Q: What surface does this nanobody cover on its target, a STAS domain-containing protein from Pseudomonadota?

The target: MEIKAEKYSIIYDSNDSVVRCSGTLLLNGSKEYEPILQLLNTAANTQQDNLMIDLCDLKFLNSSGINMLTRFIINVFDIEVLNIVLTIKGQTQIAWQEKLLKNLQRLAPSLKTQLD

The starting nanobody: QVQLQESGGGLVQAGGSLRLSCAASGRTDSIDIVGWFRQAPGKEREFVAAITLTGGLIKYVDSVKGRFTISRDNSKNTVYLEMNSLKPEDTAVYYCGAREKSRRPVPFRNSVDYWGQGTQVTVSS

Predicted structure:
Amino acid sequence: MEIKAEKYSIIYDSNDSVVRCSGTLLLNGSKEYEPILQLLNTAANTQQDNLMIDLCDLKFLNSSGINMLTRFIINVFDIEVLNIVLTIKGQTQIAWQEKLLKNLQRLAPSLKTQLD
Amino acid sequence: QVQLQESGGGLVQAGGSLRLSCAASGRTDSIDIVGWFRQAPGKEREFVAAITLTGGLIKYVDSVKGRFTISRDNSKNTVYLEMNSLKPEDTAVYYCGAREKSRRPVPFRNSVDYWGQGTQVTVSS
Repeated sequence: MEIKAEKYSIIYDSNDSVVRCSGTLLLNGSKEYEPILQLLNTAANTQQDNLMIDLCDLKFLNSSGINMLTRFIINVFDIEVLNIVLTIKGQTQIAWQEKLLKNLQRLAPSLKTQLD
Repeated sequence: QVQLQESGGGLVQAGGSLRLSCAASGRTDSIDIVGWFRQAPGKEREFVAAITLTGGLIKYVDSVKGRFTISRDNSKNTVYLEMNSLKPEDTAVYYCGAREKSRRPVPFRNSVDYWGQGTQVTVSS
């Protein structure tokens, strides 16, 4: 399952239990992010134990995208869709990713973060 | 402020199917998660399934996975539970529960704000 556009790509790999985000996500408002939220929800509904969201190749994410991701994480923990763990992976060298992962972990302490 | 009305319960033989409905009325824009719980005689109410009204994230208790399907129709403010391959162990009063929107992570089963009156499901062997 995938969403591809001129400037970004979101790919759900069910075999590896990973959603890979790449490129530039600067969509306007929550409505434009809804297809990506639906992909994330489909991934979580399919994977019952573990899911990773890999941001390593994502260069930019605007505030609406951060809000979409935050809503997804809150909902995952509110209805306890995953039996084991949700992990978000990013890169230390990308400062906004490090800040985002730390903020998300504070919001949801059970969230696992991985900085490469 | 939100009223929930269950329907669709009844008596069915083991292996049979039922479809429960939970119709919401009132300030339905204030809720974000709707789910189903059940209570067998002498037991505590237990979680069965839940769905987020935005995005459709779904959770089932392990004992019903593959047999039950939760779904929503937001245009009708209704959440459904399609129950297939019913077993005598599924016999219970089924309750619809809904939660008001929250700003912090709290498990749904610990944060239900509105309950329906329940509908009886009886599965005979």

A: A mostly helical patch, including target Asn41, Asn45 and the stretch from Asn75 to Asn83. The binder's CDR2 lies against the asparagines and the hydrophobic Val76, Ile79 and Val81, while CDR3 meets the acidic Asp78 and Glu80. Numbering is sequential along each chain. All structures and outcomes here are computed, not measured.

Q: Tell me whether the binder variant p.Val106Ile gains or loses affinity.

A: Val106, in CDR3, hydrogen-bonds through its backbone to target Asp78. The variant is predicted to lose affinity. Isoleucine only grazes Asp78, and the salt bridge to target Glu80 passes from binder Arg109 to Lys59, so the extra bulk may shift the loop in this setting. The starting design remains the parent sequence.

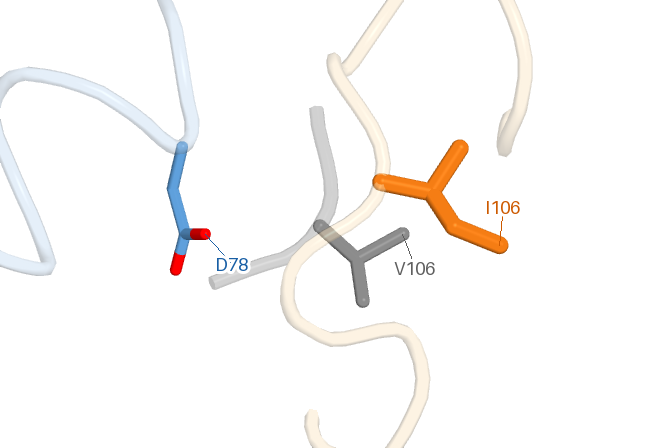
Binder edit p.Val106Ile beside target Asp78, with the old side chain gray, the new one orange and the target blue. Here and below, any dashes link polar atoms that lie close in one sampled model; the description keeps to bonds found in a majority of the models.

Q: Is p.Leu57Ile/p.Pro107Ala a weaker or stronger partner?

A: Leu57, in CDR2, nestles among target Asn41, Asn75, Val76, Ile79 and Val81; Pro107, in CDR3, skims Phe77, Asp78 and Glu80. Much weaker, the prediction suggests, and no reliable binding arrangement emerges. Branching nearer the backbone could spoil the fit at 57, or losing proline could loosen CDR3; the two cannot be separated.

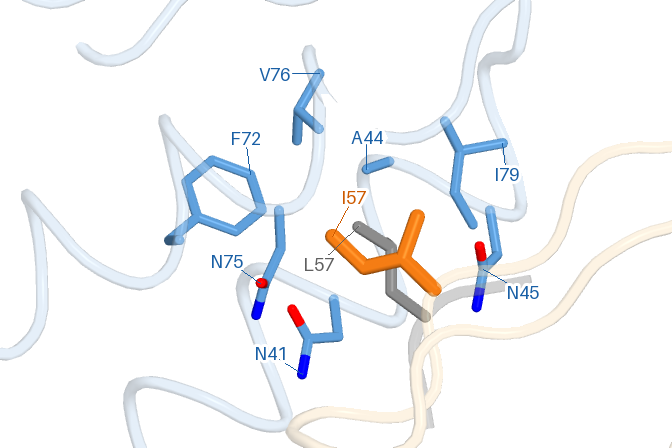
Edit p.Leu57Ile among target residues including Asn41, Asn75, Val76 and Ile79.

Q: Comment on whether p.Gly56Ala favours or disfavours binding.

A: The backbone of Gly56, in CDR2, hydrogen-bonds to target Asn45. Alanine is predicted to disfavour binding, and the binder's placement becomes uncertain. The loop may need glycine's small size or backbone freedom.

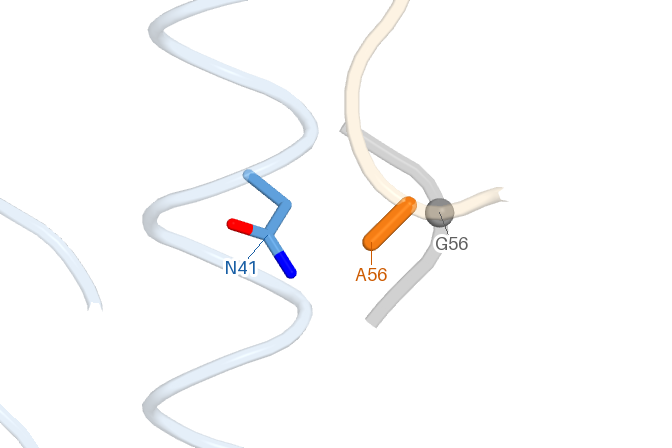
Edit p.Gly56Ala beside target Asn41.

Q: How would you describe the impact of p.Ile58Val?

A: Ile58, in CDR2, also bonds to target Asn45 through its backbone. The expected impact is negligible. Valine keeps that bond, which needs no particular side chain, and rests against Asn45. The parent sequence stays.

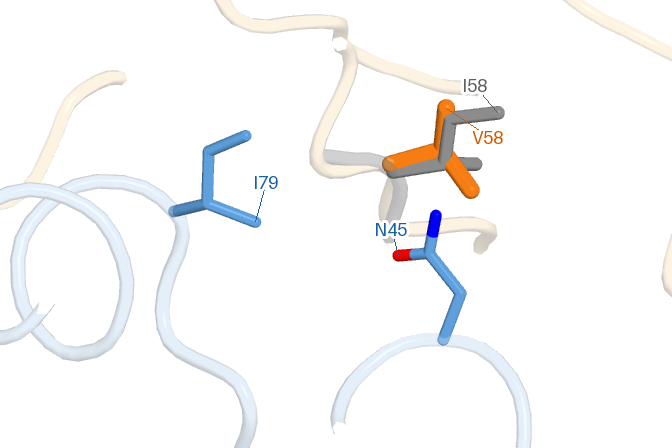
Edit p.Ile58Val with target Asn45 and Ile79.

Q: Is binding preserved in p.Ile58Leu?

A: This replaces the same isoleucine bonded to target Asn45. Predicted binding is preserved and greatly improved, making this the parent sequence. Leucine keeps the bond and leans on Asn45, while binder Pro105 gains contact with target Phe77. Moving the branch away from the backbone may let the binder settle better, but valine also meets Asn45, so that contact alone is no explanation.

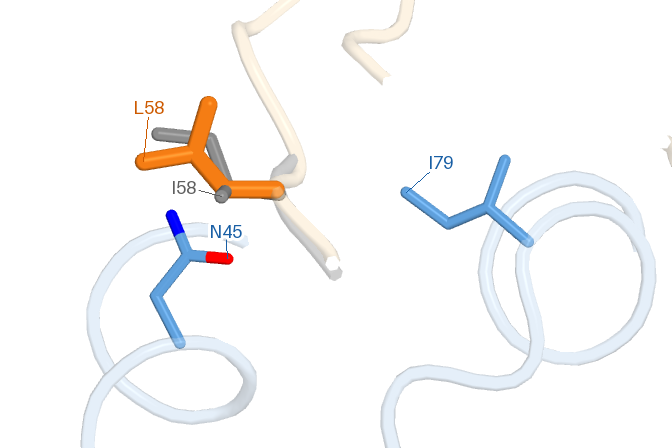
Edit p.Ile58Leu with target Asn45 and Ile79.

Q: True or false: p.Arg99Lys/p.Val106Ile would impair recognition.

A: Both CDR3 residues hold target Asp78, Arg99 by a salt bridge and Val106 through its backbone. False; recognition is predicted to improve, and both edits join the parent sequence. Both interactions survive, binder Asp32 gains a hydrogen bond to target Asn75, and binder Ile33 leaves target Ile79. Since p.Val106Ile alone is unfavourable in the starting design, the more compact lysine may be responsible, but no variant isolates it.

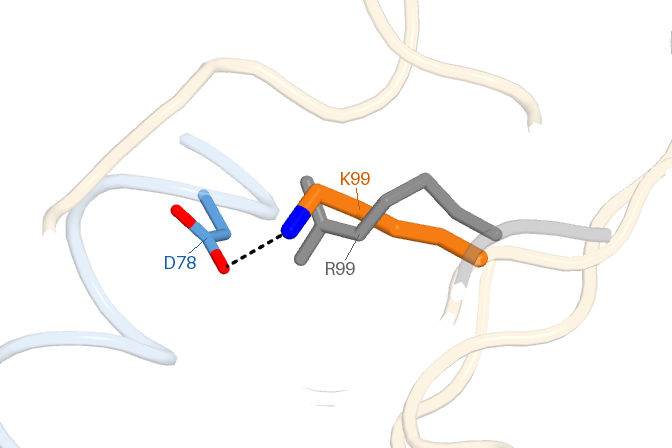
Edit p.Arg99Lys beside target Asp78.

Q: Does p.Gly55Asp/p.Arg104Leu gain or lose affinity?

A: Gly55, in CDR2, makes a backbone hydrogen bond to target Asn41; Arg104, in CDR3, brushes Ile74, Asp78 and Leu107. Computed affinity falls sharply. Asp55 trades the Asn41 bond for a salt bridge to target Arg71 and a hydrogen bond to Asn75, and Leu104 hardly reaches Asp78. Binder Asp32 and Thr52 both lose Asn75, so the aspartate may displace useful partners, though either edit could be responsible.

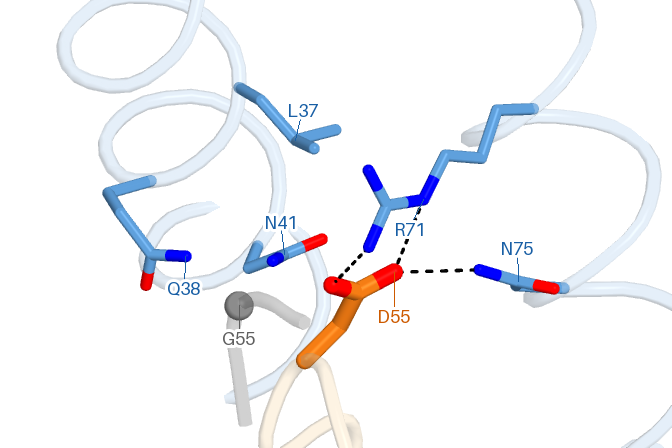
Edit p.Gly55Asp near target residues including Asn41, Arg71 and Asn75.

Q: Does p.Thr54Leu/p.Leu57Pro make a weaker or stronger partner?

A: In CDR2, Thr54 lightly touches target Leu37 and Asn41, and Leu57 sits against Asn41, Asn75, Val76 and Ile79. Weaker, as modelled. Leu54 reaches target Glu34, Leu37 and Gln38, while Pro57 exchanges Asn41 and Ile79 for Ala44 and Val81. Binder Gly56 takes over Gly55's bond to Asn41 and lets go of Asn45. Proline may distort the loop, though its share is uncertain.

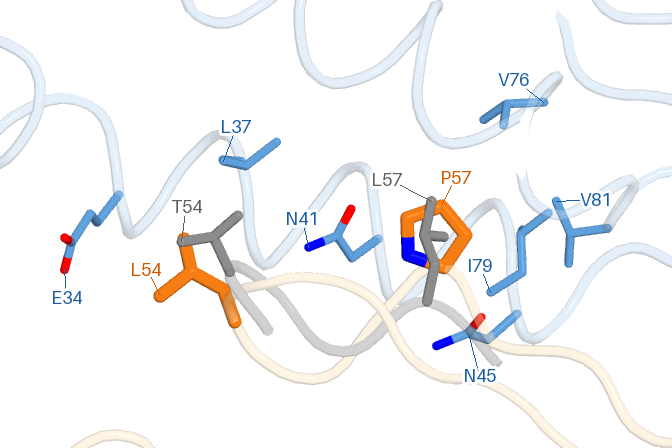
Edits p.Thr54Leu/p.Leu57Pro with target residues including Glu34, Leu37, Asn41, Val76 and Val81.

Q: Does p.Ser102Thr favour or disfavour binding?

A: Ser102, in CDR3, has a backbone hydrogen bond to target Arg71. The edit is predicted to do neither and is not kept. Threonine loses the bond and only skims target Ile74 and Asp78, suggesting that the bond is dispensable.

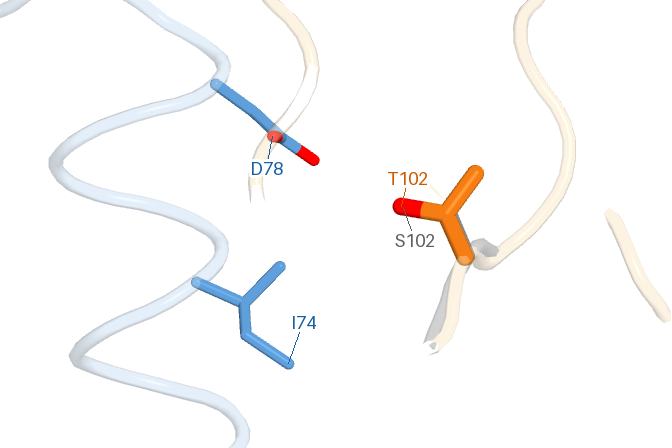
Edit p.Ser102Thr with target Ile74 and Asp78.

Q: What impact does p.Lys59Tyr have?

A: Lys59, in CDR2, lies along target Ile79 and Glu80, hydrogen-bonding to the Glu80 backbone and to Asn83. Negative, by prediction. Tyrosine covers Ile79, Glu80 and Val81 but makes neither bond, so ring packing seems a poor substitute for lysine's amino group.

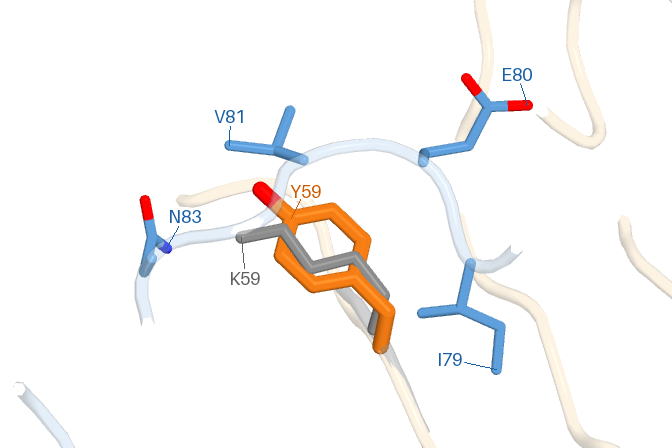
Edit p.Lys59Tyr with target Ile79, Glu80, Val81 and Asn83.

Q: Is binding preserved in p.Leu57Tyr?

A: Leu57 occupies the space between target Asn41, Asn75, Val76 and Ile79. No, predicted binding is greatly reduced, and the complex cannot be modelled with confidence. A long, rigid ring with a polar tip is probably too much for that space.

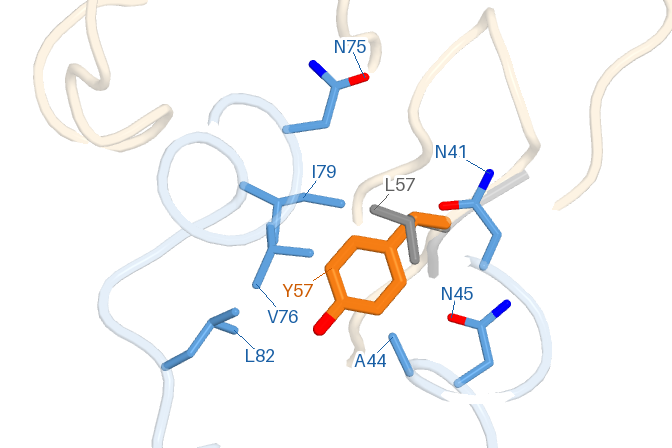
Edit p.Leu57Tyr among target residues including Asn41, Asn75, Val76 and Ile79.

Q: True or false: p.Thr52Asn would impair recognition.

A: Thr52, in CDR2, rests on target Asn75. True; modelled recognition is severely impaired. Asparagine still touches Asn75, but binder Asp32 loses its bond there and binder Lys59 comes off target Ile79. The longer, more polar side chain may unsettle its neighbours.

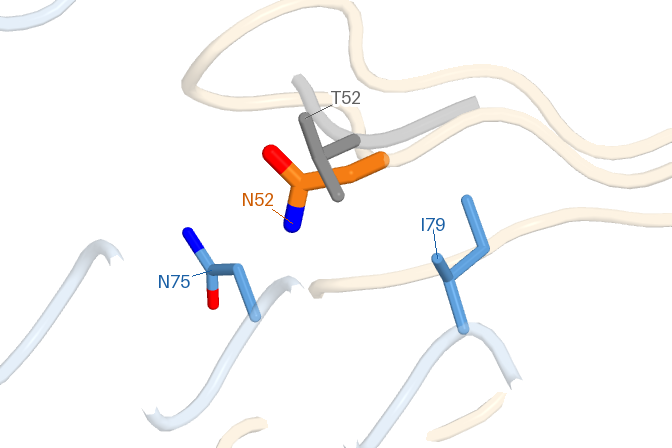
Edit p.Thr52Asn with target Asn75 and Ile79.

Q: Tell me whether p.Pro105Trp gains or loses affinity.

A: Pro105, in CDR3, fits against target Ile74, Phe77, Leu107 and Ala108. A large loss is predicted. Tryptophan makes only glancing contact with Ile74, Asp78 and Leu107. This hydrophobic patch apparently suits a compact ring, and proline may also hold the loop in shape.

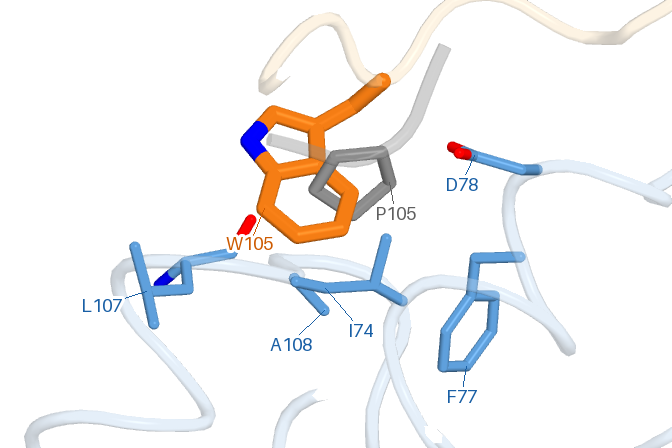
Edit p.Pro105Trp with target Ile74, Phe77, Asp78, Leu107 and Ala108.

Q: Is p.Gly55Asn a weaker or stronger partner?

A: Gly55 offers its backbone to target Asn41. Far weaker, it appears from the prediction. Asparagine keeps that bond, presses on Asn41 and adds a bond to target Asn75, but binder Lys59 and Ser102 lose their bonds to Glu80 and Arg71. As with aspartate, a side chain here may gain local contacts at the expense of the wider fit.

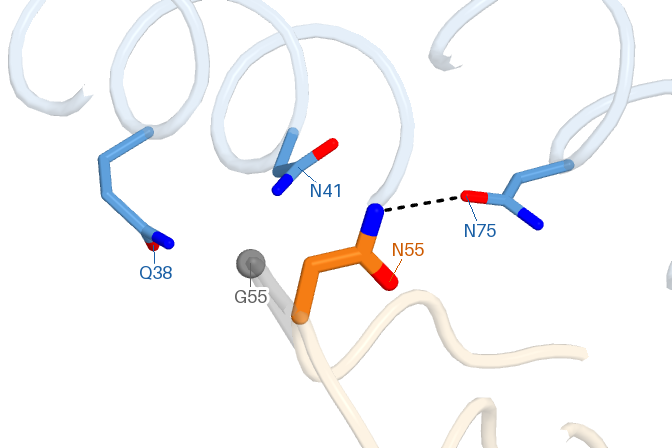
Edit p.Gly55Asn with target Gln38, Asn41 and Asn75.

Q: Comment on whether p.Ser102Trp favours or disfavours binding.

A: Ser102 has its backbone bond to target Arg71. Tryptophan strongly disfavours predicted binding. It lies against Arg71 instead, while binder Pro105 loses target Ile74 and binder Arg109 loses its salt bridge to Glu80. Since threonine drops the Arg71 bond harmlessly, bulk is the likelier cause.

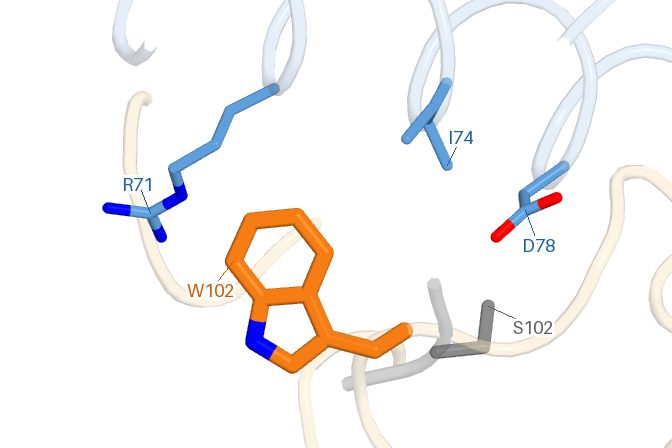
Edit p.Ser102Trp with target Arg71, Ile74 and Asp78.

Q: How would you describe the impact of p.Leu53Ile/p.Leu58Ile?

A: In CDR2, Leu53 has no consistent target contact, while Leu58 both bonds to and leans on target Asn45. The expected impact is negligible, so the parent sequence stays. Ile53 likewise finds no lasting partner, and Ile58 keeps only the backbone bond. The contacts do not explain why undoing the earlier large gain costs so little; compensation by Ile53 or the CDR3 edits is possible.

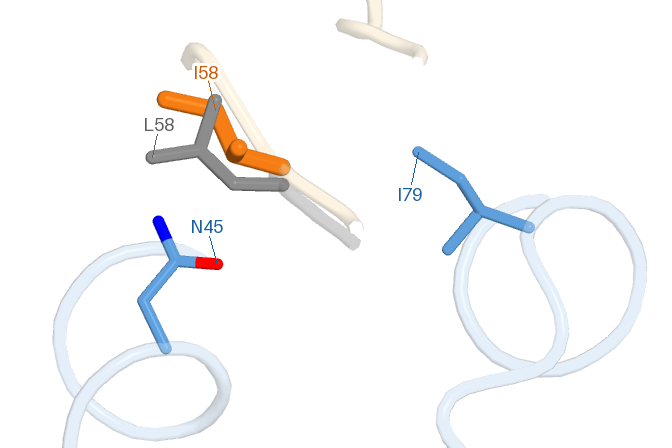
Edit p.Leu58Ile with target Asn45 and Ile79.

Q: Which design comes out best overall?

A: The one carrying p.Ile58Leu/p.Arg99Lys/p.Val106Ile. It is predicted to bind far better than the starting nanobody, with a confidently modelled interface.

Its sequence: QVQLQESGGGLVQAGGSLRLSCAASGRTDSIDIVGWFRQAPGKEREFVAAITLTGGLLKYVDSVKGRFTISRDNSKNTVYLEMNSLKPEDTAVYYCGAKEKSRRPIPFRNSVDYWGQGTQVTVSS

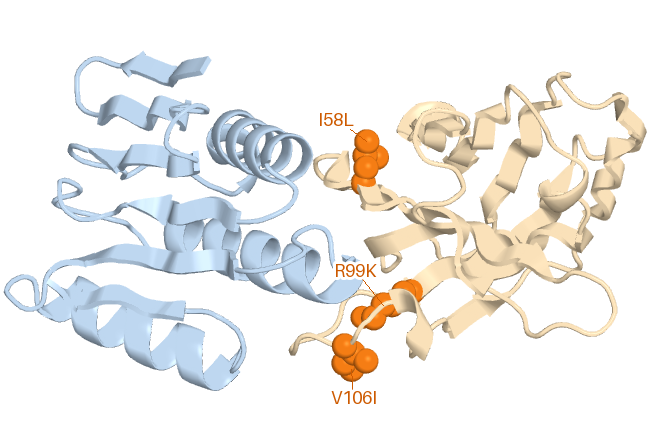
The whole final complex, with the target pale blue, the binder pale orange and the side chains that differ from the start as orange spheres.

Q: What does this target want from a binder?

A: In CDR2, the predictions favour a close backbone fit against target Asn41 and Asn45, with glycine at binder positions 55 and 56. They favour leucine at 57 against target Val76 and Ile79, threonine at 52 beside Asn75, and lysine at 59 to hydrogen-bond with Glu80 and Asn83. Leucine is preferred at 58, though its advantage seems to depend on the surrounding sequence.

In CDR3, they favour surrounding target Asp78 with a positive side chain at binder position 99 and backbone bonds from 106 and 108, while binder Arg109 pairs with target Glu80. Proline at 105 suits the target's hydrophobic patch around Ile74 and Phe77, and position 102 accepts a small residue such as serine or threonine.

They argue against large aromatics at binder positions 57, 59, 102 and 105, asparagine at 52, and replacing either glycine. New contacts, even a salt bridge, can accompany weaker predicted binding when established ones are lost.